The target was a HEPN domain-containing protein from Chryseobacterium, and the binder was a small protein of two helices joined by a short loop. The chosen site posed a mixed chemical problem. Its helices offered a greasy, strongly aromatic surface that called for close-fitting nonpolar side chains, but histidines, an arginine and polar groups ran through and around it, and these could reward hydrogen bonds or charge. A binder had to satisfy both characters at once, often with neighboring side chains. Every structure and every verdict on binding below was computed by a prediction model, not measured, and is best read as a reasonable guess.

Target sequence: MANSLDHAKHNHTLCKNLRDGNIFYDWCVTTAFYSALHYVNLKILPCKISQDTITNIKEAQQKLNSPTLHDTRLKLVKLQCDTIAKQYRWLKDHAHNARYVTYKIPVGNADKAIDFLNKIAKYCTTK

Starting binder sequence: MSKREELDEAQERLLRATRRADALVDRHMSEDVGEESIEEAVEAMEEVYEAYKAYSDALRRFLQ

Structure prediction before any mutation:
Amino acid sequence: MANSLDHAKHNHTLCKNLRDGNIFYDWCVTTAFYSALHYVNLKILPCKISQDTITNIKEAQQKLNSPTLHDTRLKLVKLQCDTIAKQYRWLKDHAHNARYVTYKIPVGNADKAIDFLNKIAKYCTTK
Amino acid sequence: MSKREELDEAQERLLRATRRADALVDRHMSEDVGEESIEEAVEAMEEVYEAYKAYSDALRRFLQ
């Protein structure tokens, strides 16, 4: 978990630096998602699904019969971190698309991604 | 090195960095890779940021 928190903070800082560049809005969304992924890892595992304690994301994928690890992580966020589940889903859905339409990613989406990341970070790093 | 040569080199660095980061991010979002591979993509995006700063400095000097 120390590596996950360190990665989350590192990616968080990069997201802010890219935003300060004022031209990397797609990459702001992508780095915000990667940071959020590392933050939620602090909360979603280990978990209990049915009667089993699940300790890694691949086991969770099998138990939830989920098509991808990204979708599996979203399901675990909905189950265990519902307060920030909509924010995490938004980041996940927009992270891939941000790279294909650089001109069309408005600064508002980059700012929204940062706002959602800040909320997720606060949720995942406070009791 | 001339201001034009500095600008050209900075542009090449930025273009190369952007292509590499795009490829790594696309792979990671499409292939569902592990966290270590994510950090490789992050390092590539850090290079884009650094290359952009170098390009911005070179452009400013060229335009003076």

In the starting model, the middle of the binder's interface was nonpolar. Met45 on helix 2 lay against the target's Trp27, Thr30, Thr31 and Tyr34, while Met29 on helix 1 met Phe33, Tyr34 and His96. Acidic residues worked around them: Glu39 and Glu46 hydrogen-bonded to the target's histidines, Asp26 paired with Arg99, and Asp32 in the loop bonded to the target's backbone. Each round below changed one or two binder residues in the template, meaning the best design so far.

The first round made the change p.Tyr52Gln, and the new design was predicted to bind better than the template. Position 52 sat toward the end of helix 2, where Tyr52 had rested on the target's Ile23 and Phe24. Gln52 kept both neighbors. Elsewhere, the binder's Glu35 gained a salt bridge to Arg73 while Asp26 lost its own to Arg99. Since the local contacts were the same, they did not explain the gain; a polar side chain may simply have suited this edge of the site. Gln52 entered the template.

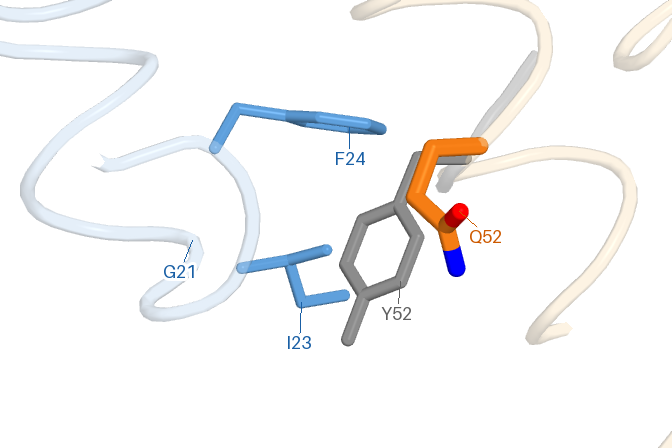
Close-up of p.Tyr52Gln near the target's Gly21, Ile23 and Phe24, with the old side chain in gray, the new one in orange and the target's residues in blue. In every panel, a dashed line is a polar contact in that particular model; the text counts only contacts that most of the models share.

The next change was p.Met29Leu, on helix 1, and it was predicted to be deleterious. Met29 had nestled among Phe33, Ala95 and His96 of the target. Leu29 still touched Phe33 and His96, gave up Ala95, and reached Tyr34 and Arg99. The count of neighbors hardly suffered, so the contacts did not account for the loss. One possibility is that leucine's shorter, branched shape filled the space less well. The template kept Met29.

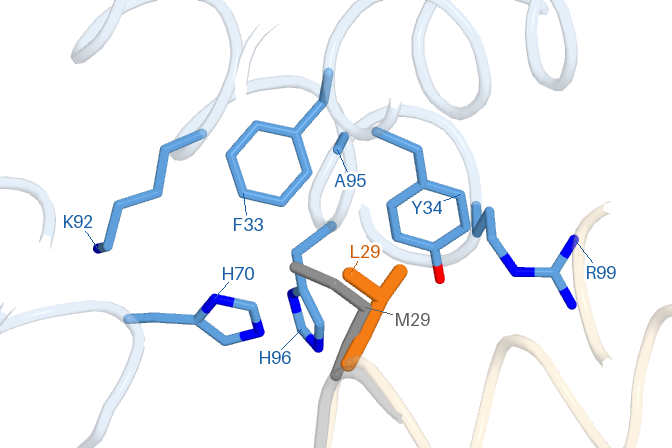
Close-up of p.Met29Leu, with the target's Phe33, Tyr34, Ala95, His96 and Arg99 among the residues drawn.

In the third round, p.Asp32Gly altered the loop between the helices. By the score, the result was far inferior to the template. Asp32 had lain against Thr68 and Leu69, its side chain hydrogen-bonded to the target's backbone at Leu69 and His70. Glycine has no side chain with which to make those bonds, which probably contributed. The model could not place the variant reliably, however, so its new contacts could not be read. Asp32 stayed.

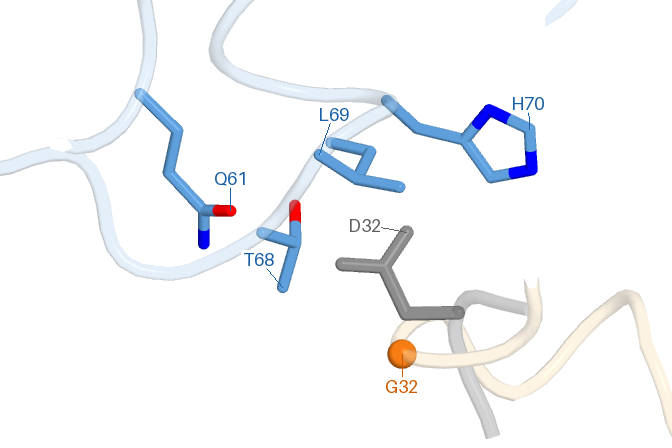
Close-up of p.Asp32Gly beside the target's Gln61, Thr68, Leu69 and His70.

The change p.Thr18Asp, on helix 1, came next and was predicted to be neutral. Thr18 had only grazed the target's Trp27. Asp18 hydrogen-bonded to Trp27 and formed a salt bridge with Arg99, and the binder's Asp22 and Val25 also moved against Trp27. In exchange, Val48 lost its contact with that tryptophan and Val42 lost Tyr34. The gains and losses may have offset one another. The template went on with Thr18.

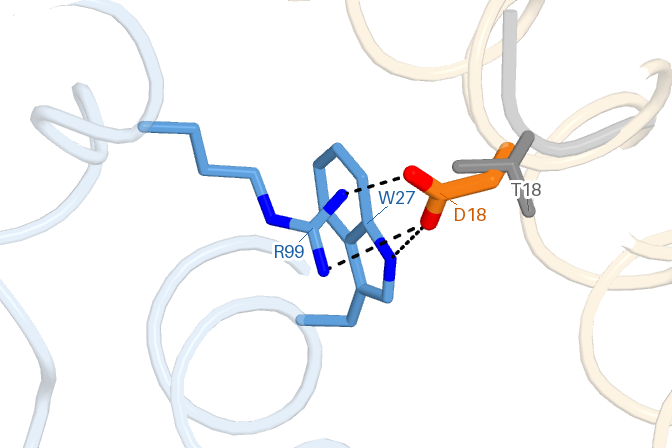
Close-up of p.Thr18Asp near the target's Trp27 and Arg99.

With p.Glu46Gln, on helix 2, the design scored below the template. Glu46 had hydrogen-bonded to the target's His10 and leaned on Leu14; Gln46 kept only faint contact with either. Glutamine is close to glutamate in size but carries no charge, so the loss of negative charge beside a histidine may have mattered. Glu46 was retained.

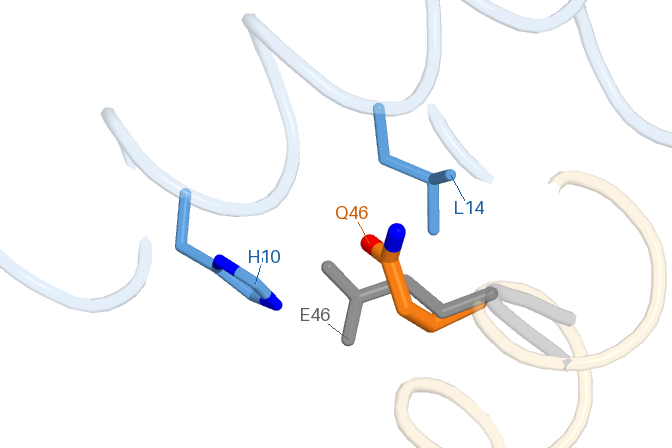
Close-up of p.Glu46Gln beside the target's His10 and Leu14.

Then came p.Met45Ser, in the middle of helix 2, which was expected to hurt binding badly. Met45 had filled a space bounded by the target's Trp27, Thr30, Thr31 and Tyr34. Serine is small and polar, and it likely left much of that greasy space empty. No dependable placement emerged for the variant, so this reading rests on what was removed. Met45 remained in the template.

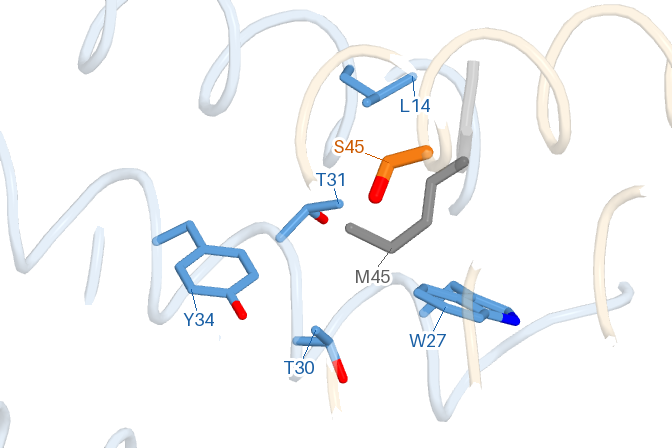
Close-up of p.Met45Ser, with the target's Leu14, Trp27, Thr30, Thr31 and Tyr34 drawn.

Another helix 2 residue was altered by p.Glu39Ala, and this variant was predicted to bind far worse. Glu39 had rested against the target's His7 and hydrogen-bonded to His38. Ala39 held no lasting contact with the target. Its short, nonpolar side chain could offer neither the charge nor the hydrogen bond, a likely reason for the drop. A new salt bridge between the binder's Asp26 and Arg99 did not make up for it. Glu39 was kept.

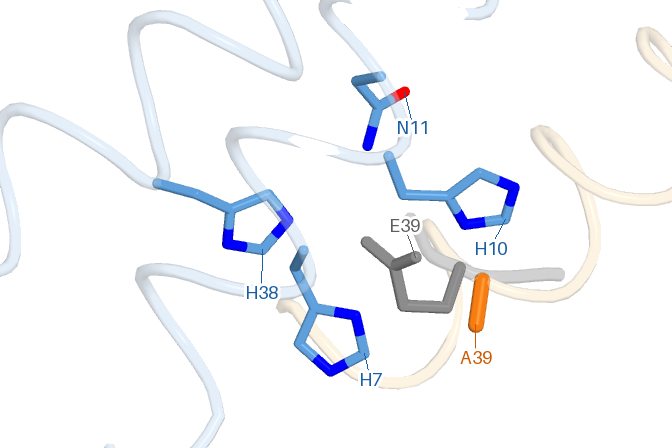
Close-up of p.Glu39Ala near the target's His7, His10, Asn11 and His38.

The change p.His28Glu, on helix 1, was predicted to be beneficial. His28 had touched the target's Tyr34 and hydrogen-bonded to it. Glu28 preserved both interactions and added a hydrogen bond to His70, which may explain the improvement. The binder's Asp32 also gained a hydrogen bond to Gln61, though Glu46 no longer pressed against His10. Glu28 joined Gln52 in the template.

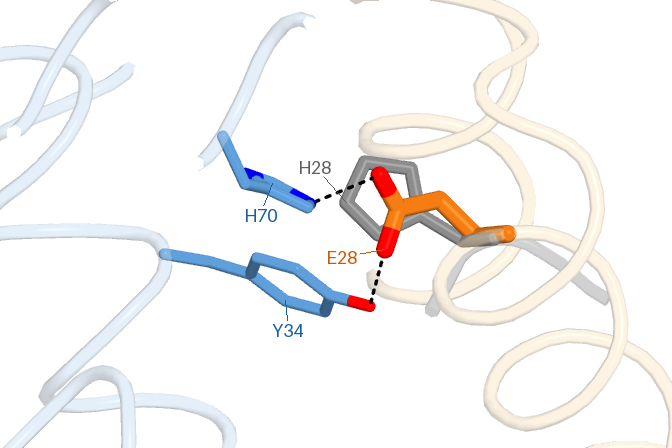
Close-up of p.His28Glu beside the target's Tyr34 and His70.

Two changes on helix 2 were made together in the following round, p.Ile38Leu and p.Glu46Ala. The pair scored far below the template. Leu38 touched the same target residues as Ile38 had, Tyr34 and Leu37. Ala46 still met Leu14 but lost the hydrogen bond to His10, and the binder's Glu35 lost one to Asn41. The missing His10 bond was a plausible contributor, in line with the weaker result for glutamine at position 46, but the two changes could not be separated. Neither was carried forward.

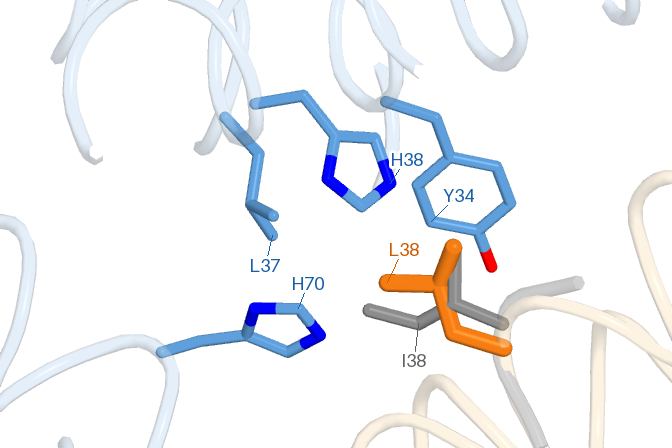
Close-up of p.Ile38Leu, with the target's Tyr34, Leu37, His38 and His70 drawn.

Position 28 was revisited with p.Glu28Tyr, and the outcome was predicted to be strongly deleterious. Glu28 had hydrogen-bonded to the target's Tyr34 and His70, whereas Tyr28 had only slight contact with both. Tyrosine is bulky and uncharged, so it probably could not stand in for the carboxylate here. The template held on to Glu28.

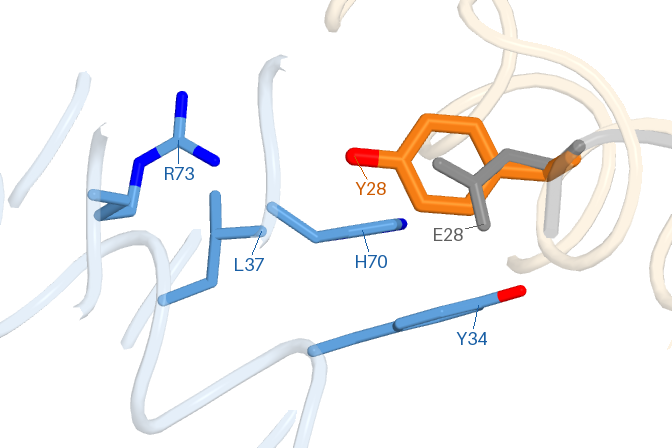
Close-up of p.Glu28Tyr near the target's Tyr34, Leu37, His70 and Arg73.

The next round paired two helix 1 changes, p.Thr18Asp and p.Asp26Ser. Together they were predicted to bind far better than the template. Asp18 hydrogen-bonded to the target's Trp27 and touched Phe24, despite lying close to the target's own Asp26, a like charge. The binder's Asp26 had hydrogen-bonded to His96 and Tyr100; Ser26 gave those up and sat against Arg99. Nearby, Val25 gained contact with Trp27 and Arg99. These exchanges did not explain so large a gain. Asp18 alone had been neutral on an earlier template, and Ser26 was never tried alone, so the credit belongs to the pair. Both entered the template.

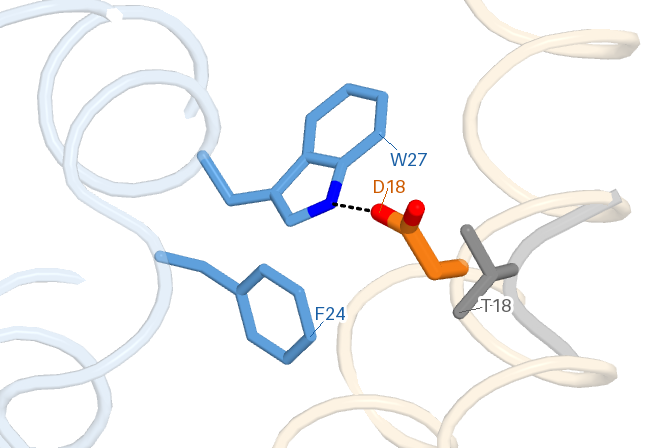
Close-up of p.Thr18Asp beside the target's Phe24 and Trp27.

Another pair followed on helix 2: p.Ala41Phe and p.Gln52Tyr. This design was far inferior by the score. Ala41 had only brushed the target's Tyr34, while the side chain of Gln52 had hydrogen-bonded to the backbone of Leu18 and lain near Gly21 and Ile23. Neither new aromatic residue could be placed with confidence, so the contacts gave no firm explanation. The fall could have come from the bulk at 41, the return of tyrosine at 52, or both. The template kept Ala41 and Gln52.

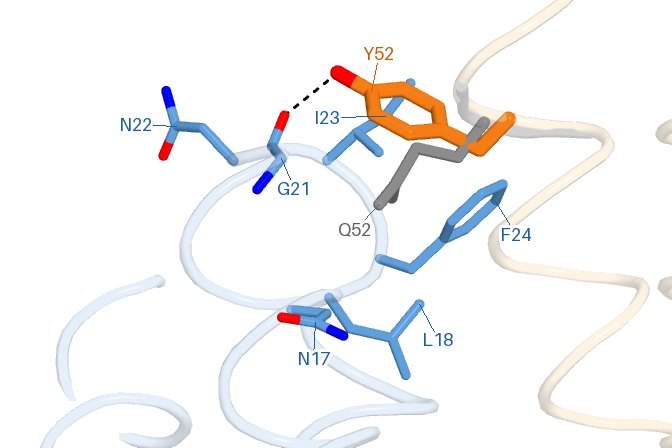
Close-up of p.Gln52Tyr, with the target's Leu18, Gly21, Ile23 and Phe24 among the residues drawn.

In p.Asp18Trp, a large aromatic residue replaced the newly adopted aspartate, and the design was predicted to bind worse. Trp18 lay against both Phe24 and Trp27 of the target but lacked the hydrogen bond that Asp18 had made to Trp27. Losing that bond may have cost more than the extra aromatic contact returned. Asp18 stayed in place.

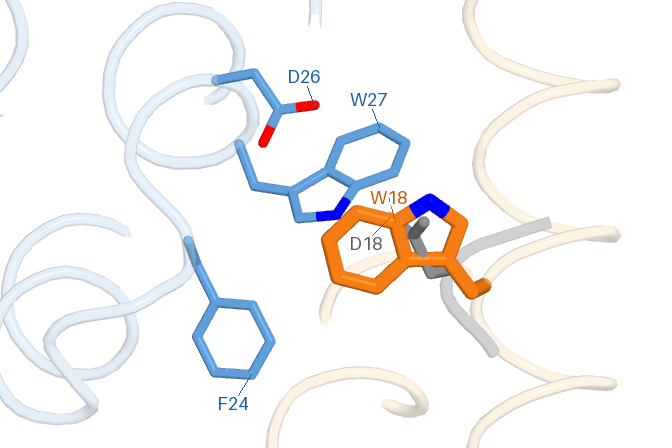
Close-up of p.Asp18Trp near the target's Phe24, Asp26 and Trp27.

Position 28 changed once more, through p.Glu28Met, and the variant was expected to bind far less well. Met28 still touched the target's Tyr34, but both hydrogen bonds, to Tyr34 and His70, were gone. The loop's Asp32 also lost some of its bonding to Thr68 and to the backbone of His70. Methionine has no charge and makes a poor hydrogen-bonding partner, which fits the decline. Glu28 was retained.

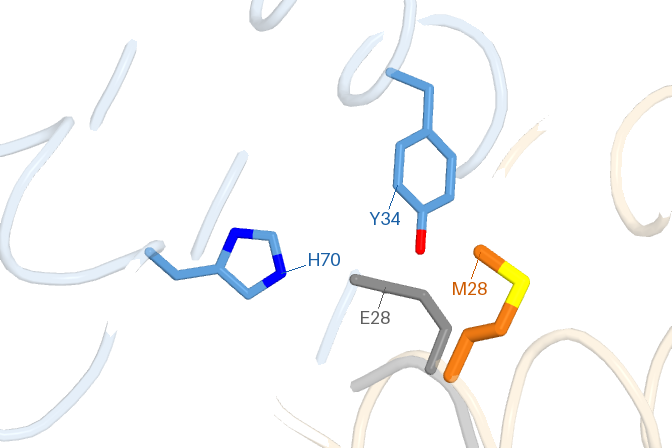
Close-up of p.Glu28Met beside the target's Tyr34 and His70.

The change p.Glu35Val, near the start of helix 2, scored far below the template. Glu35 had rested against the target's His38. Valine is shorter and nonpolar, so it may have suited a histidine poorly, but the model gave no trustworthy placement for the variant and the size of the drop went unexplained. Glu35 remained.

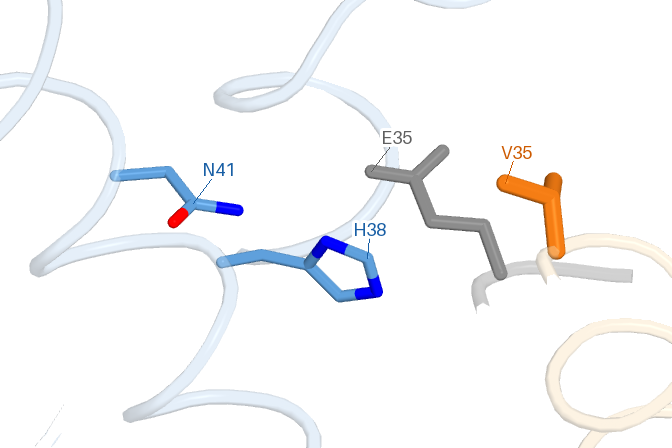
Close-up of p.Glu35Val, laid onto the earlier design's pose, near the target's His38 and Asn41.

The last round combined p.Ala21Trp on helix 1 with p.Glu39Asn on helix 2, and it was predicted to be far worse than the template. Ala21 had sat snugly on the target's Trp27; the much larger Trp21 scarcely met it. Asn39 kept the contact and hydrogen bond to His7 and added a bond to His38. The whole binder shifted, and Leu14 and Asp18 both lost Phe24. Crowding by the tryptophan may have driven the shift, but the pair was not separated. Both changes were dropped.

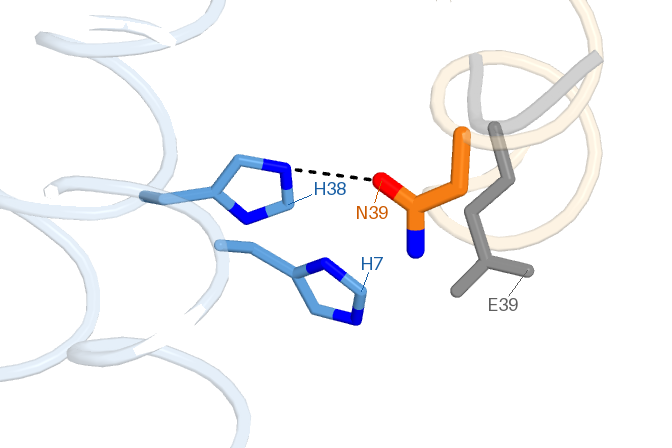
Close-up of p.Glu39Asn beside the target's His7 and His38.

The best design overall was therefore the template that carried Asp18, Ser26, Glu28 and Gln52. It was predicted to bind far better than the starting binder, and its modelled interface was a confident one.

Final binder sequence: MSKREELDEAQERLLRADRRADALVSREMSEDVGEESIEEAVEAMEEVYEAQKAYSDALRRFLQ

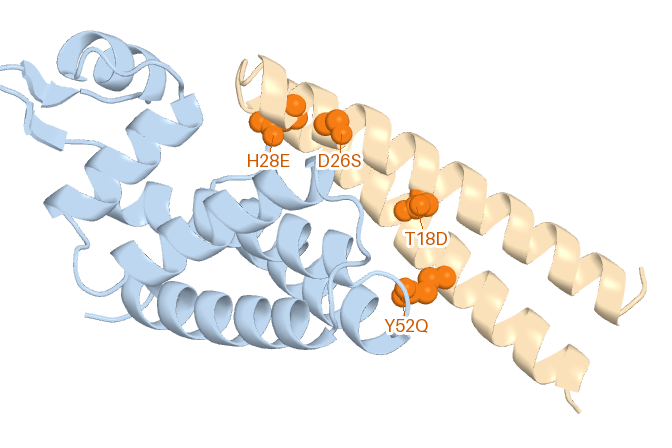
The whole final complex, with the target in pale blue, the binder in pale orange and the side chains that differ from the start shown as orange spheres.

Taken together, the predictions favored a binder with a nonpolar center and well-placed acidic groups around it. At the center, they favored methionine at 45, against Trp27, Thr30, Thr31 and Tyr34 of the target, and methionine at 29, near Phe33, Tyr34, Ala95 and His96. Small, polar serine was strongly disfavored at 45, and even leucine was a step down at 29. Ile38 also faced Tyr34 and Leu37, but leucine there was tried only alongside another change, so its effect remained open.

Around that center, the predictions favored glutamate at 28, where it bonded to Tyr34 and His70; histidine, tyrosine and methionine all fared less well. They favored glutamate at 46 beside His10, where glutamine alone was worse, and at 39 beside His7 and His38, where alanine was far worse. Asparagine at 39 was tested only together with Trp21. Glutamate at 35 was much preferred to valine, and the loop's Asp32, bonded to the target's backbone, was much preferred to glycine.

At the edges, glutamine was favored over tyrosine at 52, and aspartate over tryptophan at 18. Aspartate at 18 brought its large gain only in company with Ser26. What the predictions advised against was trimming the central methionines, replacing the acidic residues that faced histidines with neutral ones, and, more tentatively, forcing large aromatic residues into positions 21 and 41, where alanine already fitted.